# Reshaping a nanobody against a bacterial OB-fold protein

A glutamate on a strand, just ahead of a short loop, marked the site on the target, a bacterial OB-fold domain-containing protein. The structures and binding effects described here were all inferred by computation, and none was observed in an experiment.

Target sequence: MKSFVLCLLLPLLHYQQPAYTIGEVMRKARQLHSDSTTVQITGYIIKKVGETDYMFEDKTAEIRVDIDPKFMPQRPVSDKEAVVIKALVQYEVNKPITLKVNQPVVNQ

Starting nanobody: QLQLVESGGGLVQAGGSLRLSCTASGSTNMMGWFRQGPGKEREFVAVIAVSTGRTYYVDSVKGRFTISRDNAKNTLYLQMNSLKSEDTAVYYCAALTEPFSIDYYWGKGTRVTVSS

Predicted complex (target, then binder):
Amino acid sequence: MKSFVLCLLLPLLHYQQPAYTIGEVMRKARQLHSDSTTVQITGYIIKKVGETDYMFEDKTAEIRVDIDPKFMPQRPVSDKEAVVIKALVQYEVNKPITLKVNQPVVNQ
Amino acid sequence: QLQLVESGGGLVQAGGSLRLSCTASGSTNMMGWFRQGPGKEREFVAVIAVSTGRTYYVDSVKGRFTISRDNAKNTLYLQMNSLKSEDTAVYYCAALTEPFSIDYYWGKGTRVTVSS
Repeated sequence: MKSFVLCLLLPLLHYQQPAYTIGEVMRKARQLHSDSTTVQITGYIIKKVGETDYMFEDKTAEIRVDIDPKFMPQRPVSDKEAVVIKALVQYEVNKPITLKVNQPVVNQ
Repeated sequence: QLQLVESGGGLVQAGGSLRLSCTASGSTNMMGWFRQGPGKEREFVAVIAVSTGRTYYVDSVKGRFTISRDNAKNTLYLQMNSLKSEDTAVYYCAALTEPFSIDYYWGKGTRVTVSS
């Protein structure tokens, strides 16, 4: 009797956060907020507009993002280098849609 | 209400060049070009973020198309070089007028036909 070792060679699938554009986030903002979905967006931090608030830009739009200093890279982030943010969508009726970063910002 | 007026479309041989223009009637935050080929959905071509000057392109046009803007004239350009038959489409100027908006204003479009 030969023992058969079932080797599950399923690649360890990295759960990927859904990748979004700012435009897609804004169109789906109510649902993304309601579901507490963390969205992943690649873009540029283009200026600081408050103590923890920044303007973030991709090919579709600009959005305000709240980034706690603990999530910022130790090196200064240039507006010439793309970053990946992972954030919750902040939605309230009659207010601008914003993002709140909940994982470390990654340089590209 | 922002108005966008395109010009520069036409018939060109494959390998040729065209320059599209779009004049905006007021301030813009982002401006760009989209296109719709026969039987296809409208697709992104290129965008310029007005405040940063940053440009974005769809992969199929990188190295062939150049987006630029004359800030003093509120005019957007698309220089299209090395044109291919696949570039045949109606090209639409599009713009956002405010940060944090995704409500694009659209021009009427200008037709580009690339003959082989």

Each mutant was built from and compared with the working design, the best up to that point. All changes were made in the nanobody.

## 1. Tyr56Phe

Tyr56Phe was predicted to impair binding severely. The ring still lay against target Tyr44, Asp58 and Lys59, but the hydrogen bond to target Glu57 disappeared with the hydroxyl, the likely cause of the drop.

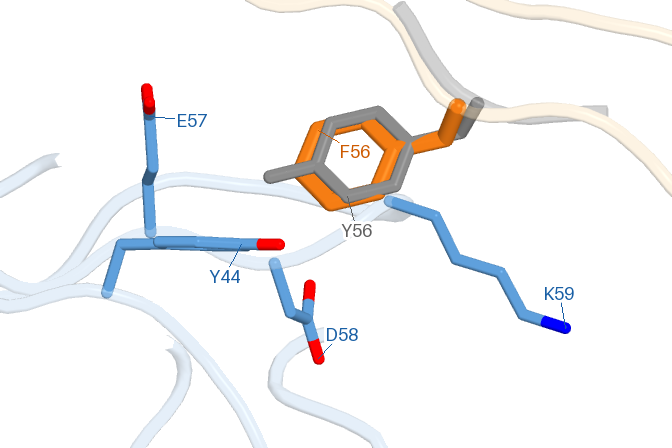
Tyr56Phe, with the old side chain in gray, the new in orange, and target Tyr44, Glu57, Asp58 and Lys59 in blue. Only one of the repeated predictions is pictured each time, with dashes for its possible hydrogen bonds; only those that persist from model to model count as bonds in the text.

## 2. Met30Arg and Ala49Met

The calculation disfavored Met30Arg with Ala49Met. Arg30 added hydrogen bonds to the target backbone at Asp58, Lys59 and Ala61, and the larger Met49 pressed against target Glu57 and Glu62. However, binder Thr52 lost its hydrogen bond to Glu57, and binder Leu96 left Ala61. Hydrophobic bulk beside acidic groups may have been costly, though the changes were not separated.

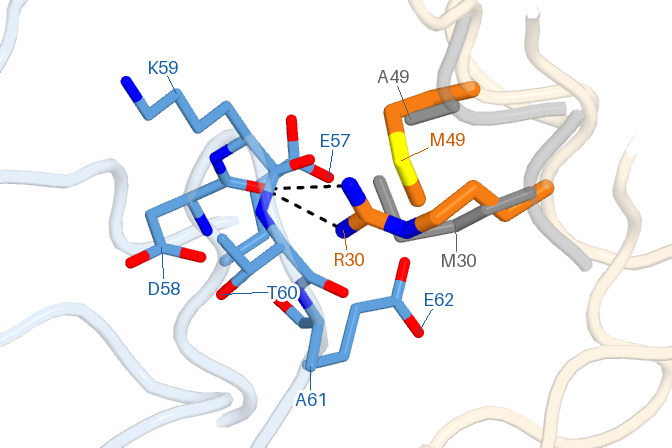
Met30Arg and Ala49Met beside the target stretch from Glu57 to Glu62.

## 3. Phe100Gly and Ile102Leu

Phe100Gly with Ile102Leu was predicted to improve binding, and both were kept. Phe100 had rested on target Met55, Ile63 and Arg64. Glycine gave up that packing, retained a backbone hydrogen bond with target Glu62 and added another with Ile97, while binder Pro99 settled against Met55 and Glu62. Leu102 still touched target Gly23 and Met26, but not Arg27. A flexible glycine may have let the backbones pair more closely.

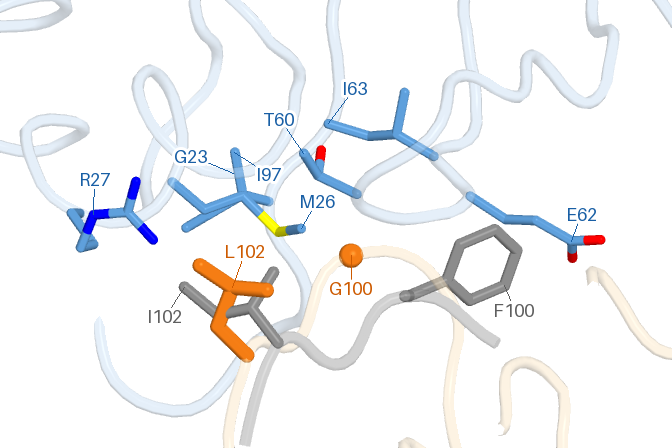
Phe100Gly and Ile102Leu with target Gly23, Met26, Arg27, Glu62, Ile63 and Ile97.

## 4. Met30Arg, Leu96Asp, Ser101His and Tyr104Arg

The mutant carrying Met30Arg, Leu96Asp, Ser101His and Tyr104Arg ranked higher and became the working design. Met30 had only touched target Ala61. Arg30 added a salt bridge to Glu57 and hydrogen bonds to the backbone of Asp58 and Lys59, partners well suited to its broad, positively charged tip.

His101 reached target Pro96, Asp96 gave up leucine's contact with target Ala61, and Arg104 only grazed target Thr60. The Arg30 network was a plausible source of the gain, but no single change could be credited.

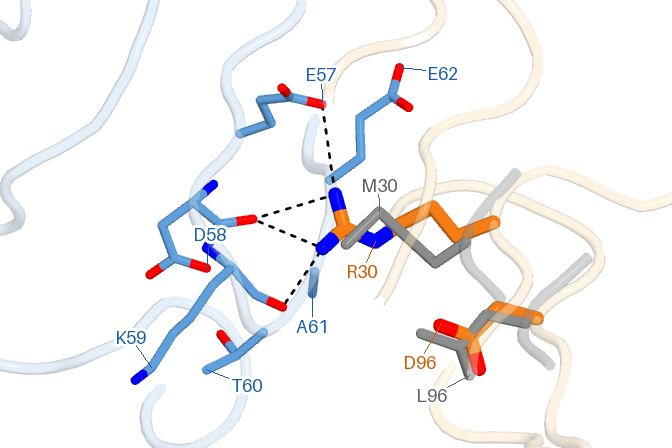
Met30Arg and Leu96Asp near target residues Glu57 through Glu62.

## 5. Arg30Lys, Thr52Val, Arg54Asn and Leu102Lys

The predicted effect of Arg30Lys, Thr52Val, Arg54Asn and Leu102Lys was strongly negative. No reliable complex emerged, so only the former contacts offered clues. Both arginines had formed salt bridges with target Glu57. Lysine keeps the charge with less hydrogen-bonding capacity, while asparagine is short and neutral.

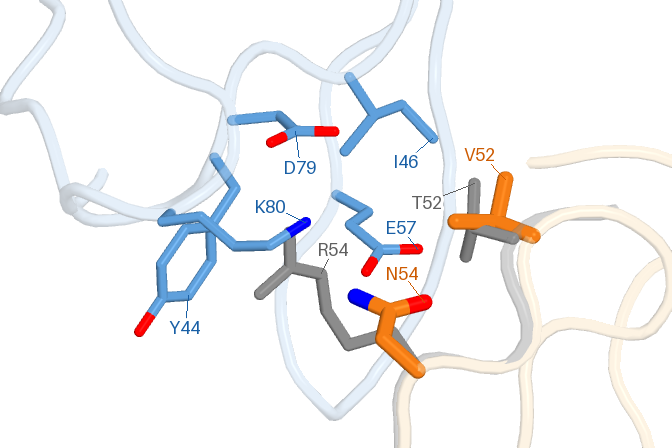
Arg54Asn and Thr52Val laid onto the earlier pose, with target Tyr44, Ile46, Glu57 and Asp79.

## 6. Asn29Tyr, Val47Tyr, Gly100Ile and His101Met

Together, Asn29Tyr, Val47Tyr, Gly100Ile and His101Met were expected to hurt considerably, and the nanobody's placement became uncertain. Asn29 had hydrogen-bonded to target Glu62, and Gly100 had paired with the target backbone. Bulkier residues may have disturbed both.

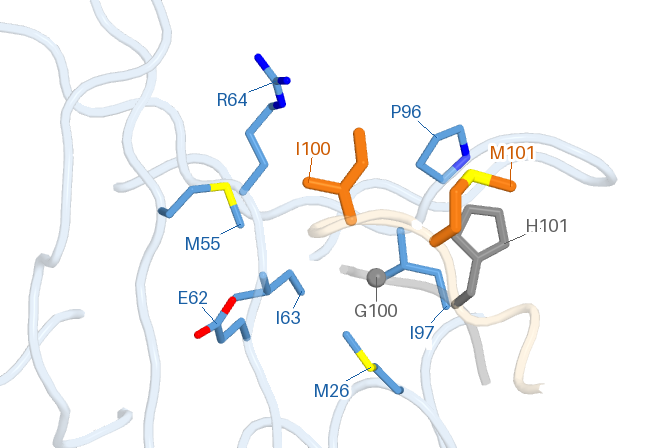
Gly100Ile and His101Met with target Met55, Glu62, Pro96 and Ile97.

## 7. Arg30Met, Gly100Phe, His101Ser and Leu102Ile

Restoring starting residues through Arg30Met, Gly100Phe, His101Ser and Leu102Ile ranked far lower, with no dependable pose. Only Asp96 and Arg104 remained of the accepted changes, suggesting that they could not sustain the gain without the residues that had gripped the target.

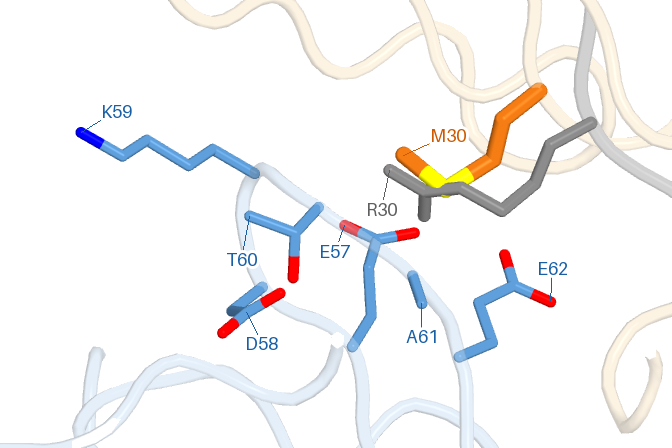
Arg30Met alongside target Glu57 through Glu62.

## 8. Arg54Tyr, Tyr56Leu, Gly100Glu and Leu102Trp

Arg54Tyr, Tyr56Leu, Gly100Glu and Leu102Trp were heavily disfavored as a set, and their contacts could not be assigned. The mutant lacked the Arg54 charge and Tyr56 hydroxyl that had engaged target Glu57. Glu100 might also have been repelled by target Glu62.

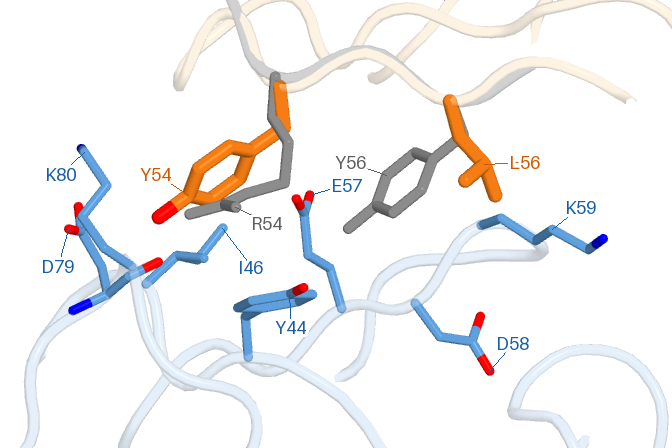
Arg54Tyr and Tyr56Leu superimposed on the earlier pose, with target Tyr44, Glu57, Lys59 and Asp79.

## 9. Arg30Pro, Arg54Gly, Tyr56Leu and Leu102Glu

Combining Arg30Pro, Arg54Gly, Tyr56Leu and Leu102Glu was predicted to impair binding greatly. Every side chain that had bonded to target Glu57 was replaced, as was the leucine lying against target Met26 and Arg27. These losses probably explained why no convincing complex formed.

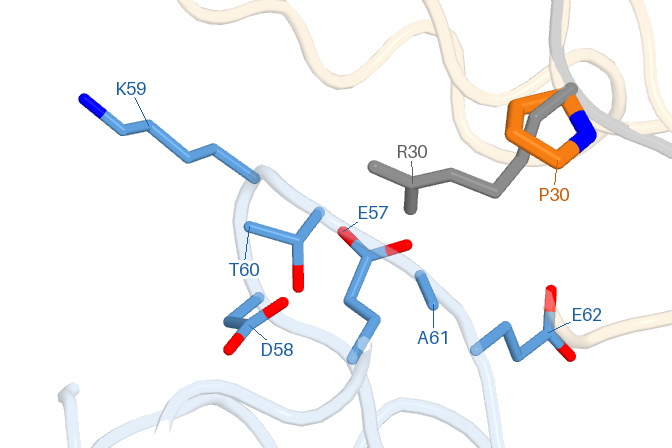
Arg30Pro placed on the earlier pose, beside target Glu57 through Glu62.

## 10. Arg104Thr

Arg104Thr was expected to hurt. Arginine had only brushed target Thr60, and threonine made no lasting contact. So small a difference in contacts did not explain the result.

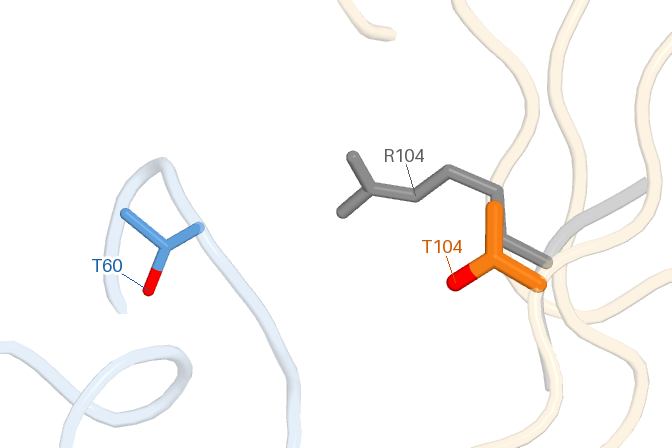
Arg104Thr with target Thr60.

## 11. Arg30Ala, Pro99Ala, Gly100Tyr and Leu102Ile

With Arg30Ala, Pro99Ala, Gly100Tyr and Leu102Ile, the nanobody ranked much lower and could not be placed reliably. Alanine could not reproduce the polar bonds of Arg30. The other changes may have unsettled the binder loop, where Pro99 had fitted against target Met55 and Glu62.

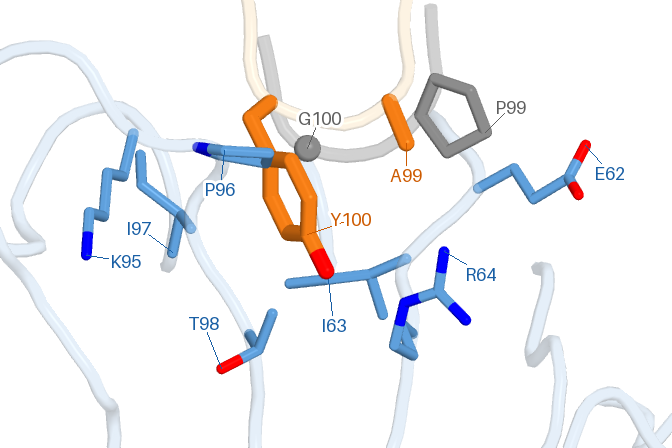
Gly100Tyr and Pro99Ala overlaid on the earlier pose, with target Glu62, Ile63, Arg64, Pro96 and Ile97.

## 12. Ala49Gly

Ala49Gly was favored by the calculation and carried forward. Alanine had scarcely reached target Glu57, and glycine made no persistent contact. Elsewhere, binder Arg54 replaced Thr52 against target Ile46, and binder Arg104 gained a hydrogen bond to the backbone of target Thr60. The benefit therefore seemed indirect, perhaps from extra room for the interface to settle.

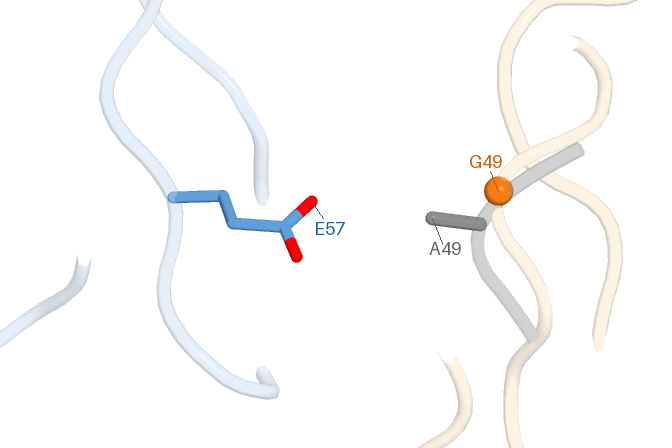
Ala49Gly with target Glu57.

## 13. Arg54Phe

Arg54Phe had a large negative predicted effect. Arginine had lain along target Tyr44 and Ile46, formed a salt bridge with Glu57 and hydrogen-bonded to the backbone of Asp79. Phenylalanine kept none of this. The pose shifted, and binder Tyr56 lost its hold on target Glu57 and Asp58, suggesting that Arg54 had also positioned its neighbors.

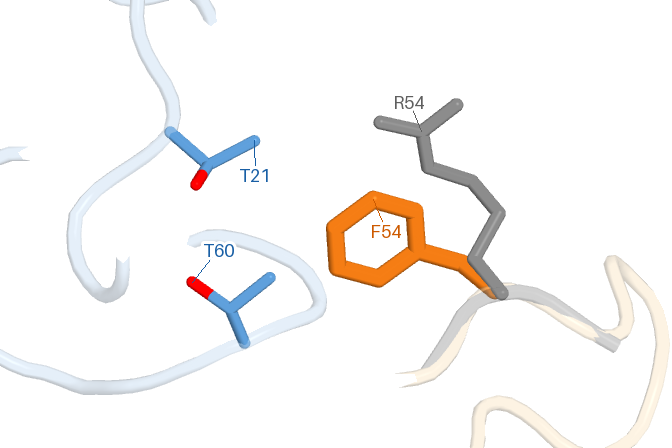
Arg54Phe, with the old binder laid onto the new pose and target Thr21 and Thr60 drawn.

## 14. Arg54Tyr, Tyr56Lys, Leu102Tyr and Arg104His

The calculation strongly disfavored Arg54Tyr, Tyr56Lys, Leu102Tyr and Arg104His, leaving the pose unresolved. An aromatic ring again replaced Arg54, and the new positive charge at binder position 56 apparently could not compensate in this combination.

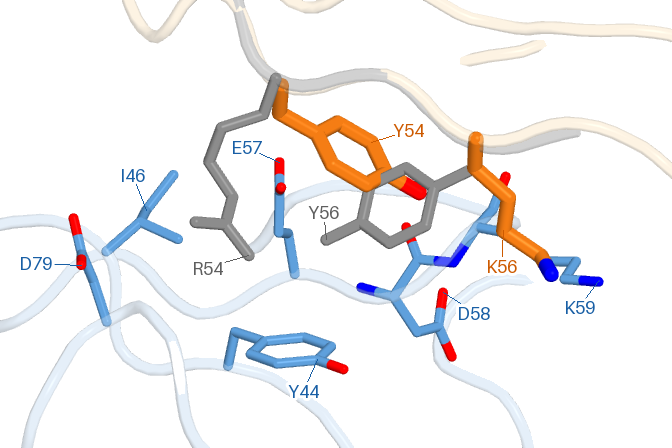
Tyr56Lys and Arg54Tyr set onto the earlier pose, with target Tyr44, Ile46, Glu57 and Asp79.

## 15. Asn29Thr, Arg54Ser, Tyr56Phe and Leu102Arg

Asn29Thr, Arg54Ser, Tyr56Phe and Leu102Arg were jointly expected to hurt badly, and gave no trustworthy pose. Removing the Tyr56 hydroxyl had already been costly alone, and Ser54 lacked arginine's reach and charge. Those losses could have masked any effect of the other changes.

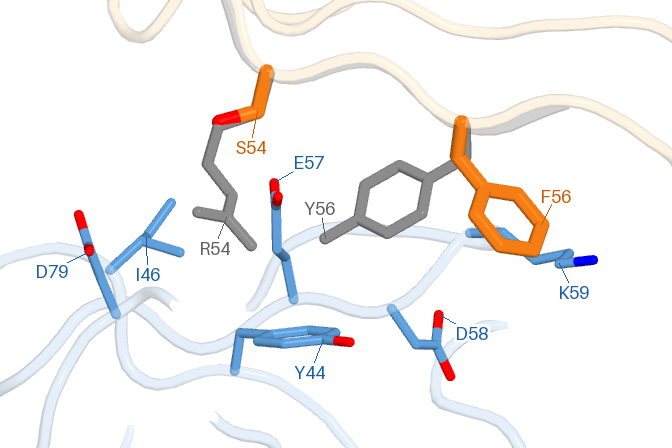
Tyr56Phe and Arg54Ser mapped onto the earlier pose, with target Tyr44, Glu57, Asp58 and Asp79.

## 16. Arg30Trp and Ser51Tyr

Arg30Trp with Ser51Tyr was predicted to impair binding sharply. Trp30 lay on target Thr60 and Ala61 without arginine's polar bonds, while Tyr51 made fuller contact with target Lys47. Binder Thr52 regained its hydrogen bond to target Glu57, but binder Tyr56 lost its own. Added aromatic packing appeared a poor exchange for the polar network.

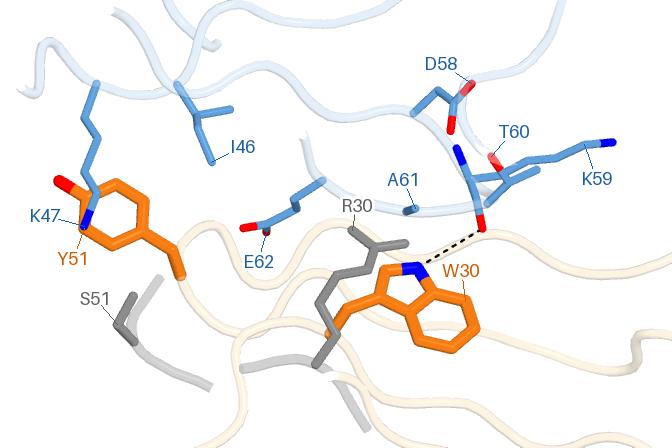
Arg30Trp and Ser51Tyr with target Lys47, Asp58, Lys59, Thr60 and Ala61.

## The resulting design

Mutant 12 was the best overall, ranking far above the start with a confidently predicted interface. It carried Met30Arg, Ala49Gly, Leu96Asp, Phe100Gly, Ser101His, Ile102Leu and Tyr104Arg.

Final nanobody: QLQLVESGGGLVQAGGSLRLSCTASGSTNRMGWFRQGPGKEREFVAVIGVSTGRTYYVDSVKGRFTISRDNAKNTLYLQMNSLKSEDTAVYYCAADTEPGHLDRYWGKGTRVTVSS

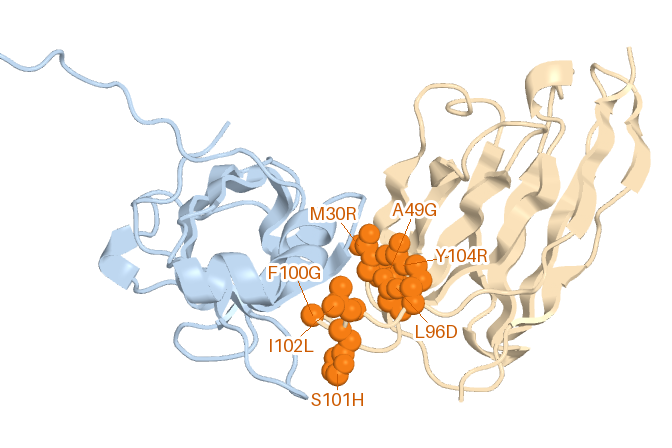
The final complex, with the target in pale blue, the binder in pale orange and side chains that differ from the start as orange spheres.

## What this target wanted

Above all, the predictions favored surrounding target Glu57 with polar partners: arginines at binder positions 30 and 54, which also reached the target backbone, and a tyrosine at 56 with its hydroxyl intact. Single changes supported positions 54 and 56, whereas the case for 30 rested on combinations.

In the binder's long loop, they favored Pro99 and His101 for packing, Gly100 for backbone pairing, and Leu102 against the target helix, though none was tested alone. Glycine was preferred to alanine at binder position 49, and arginine to threonine at 104.

The changes to avoid were those that traded the charges and hydrogen bonds around target Glu57 for hydrophobic or shorter side chains. Bulk at binder positions 49 and 100 was also disfavored, although always in the company of other changes.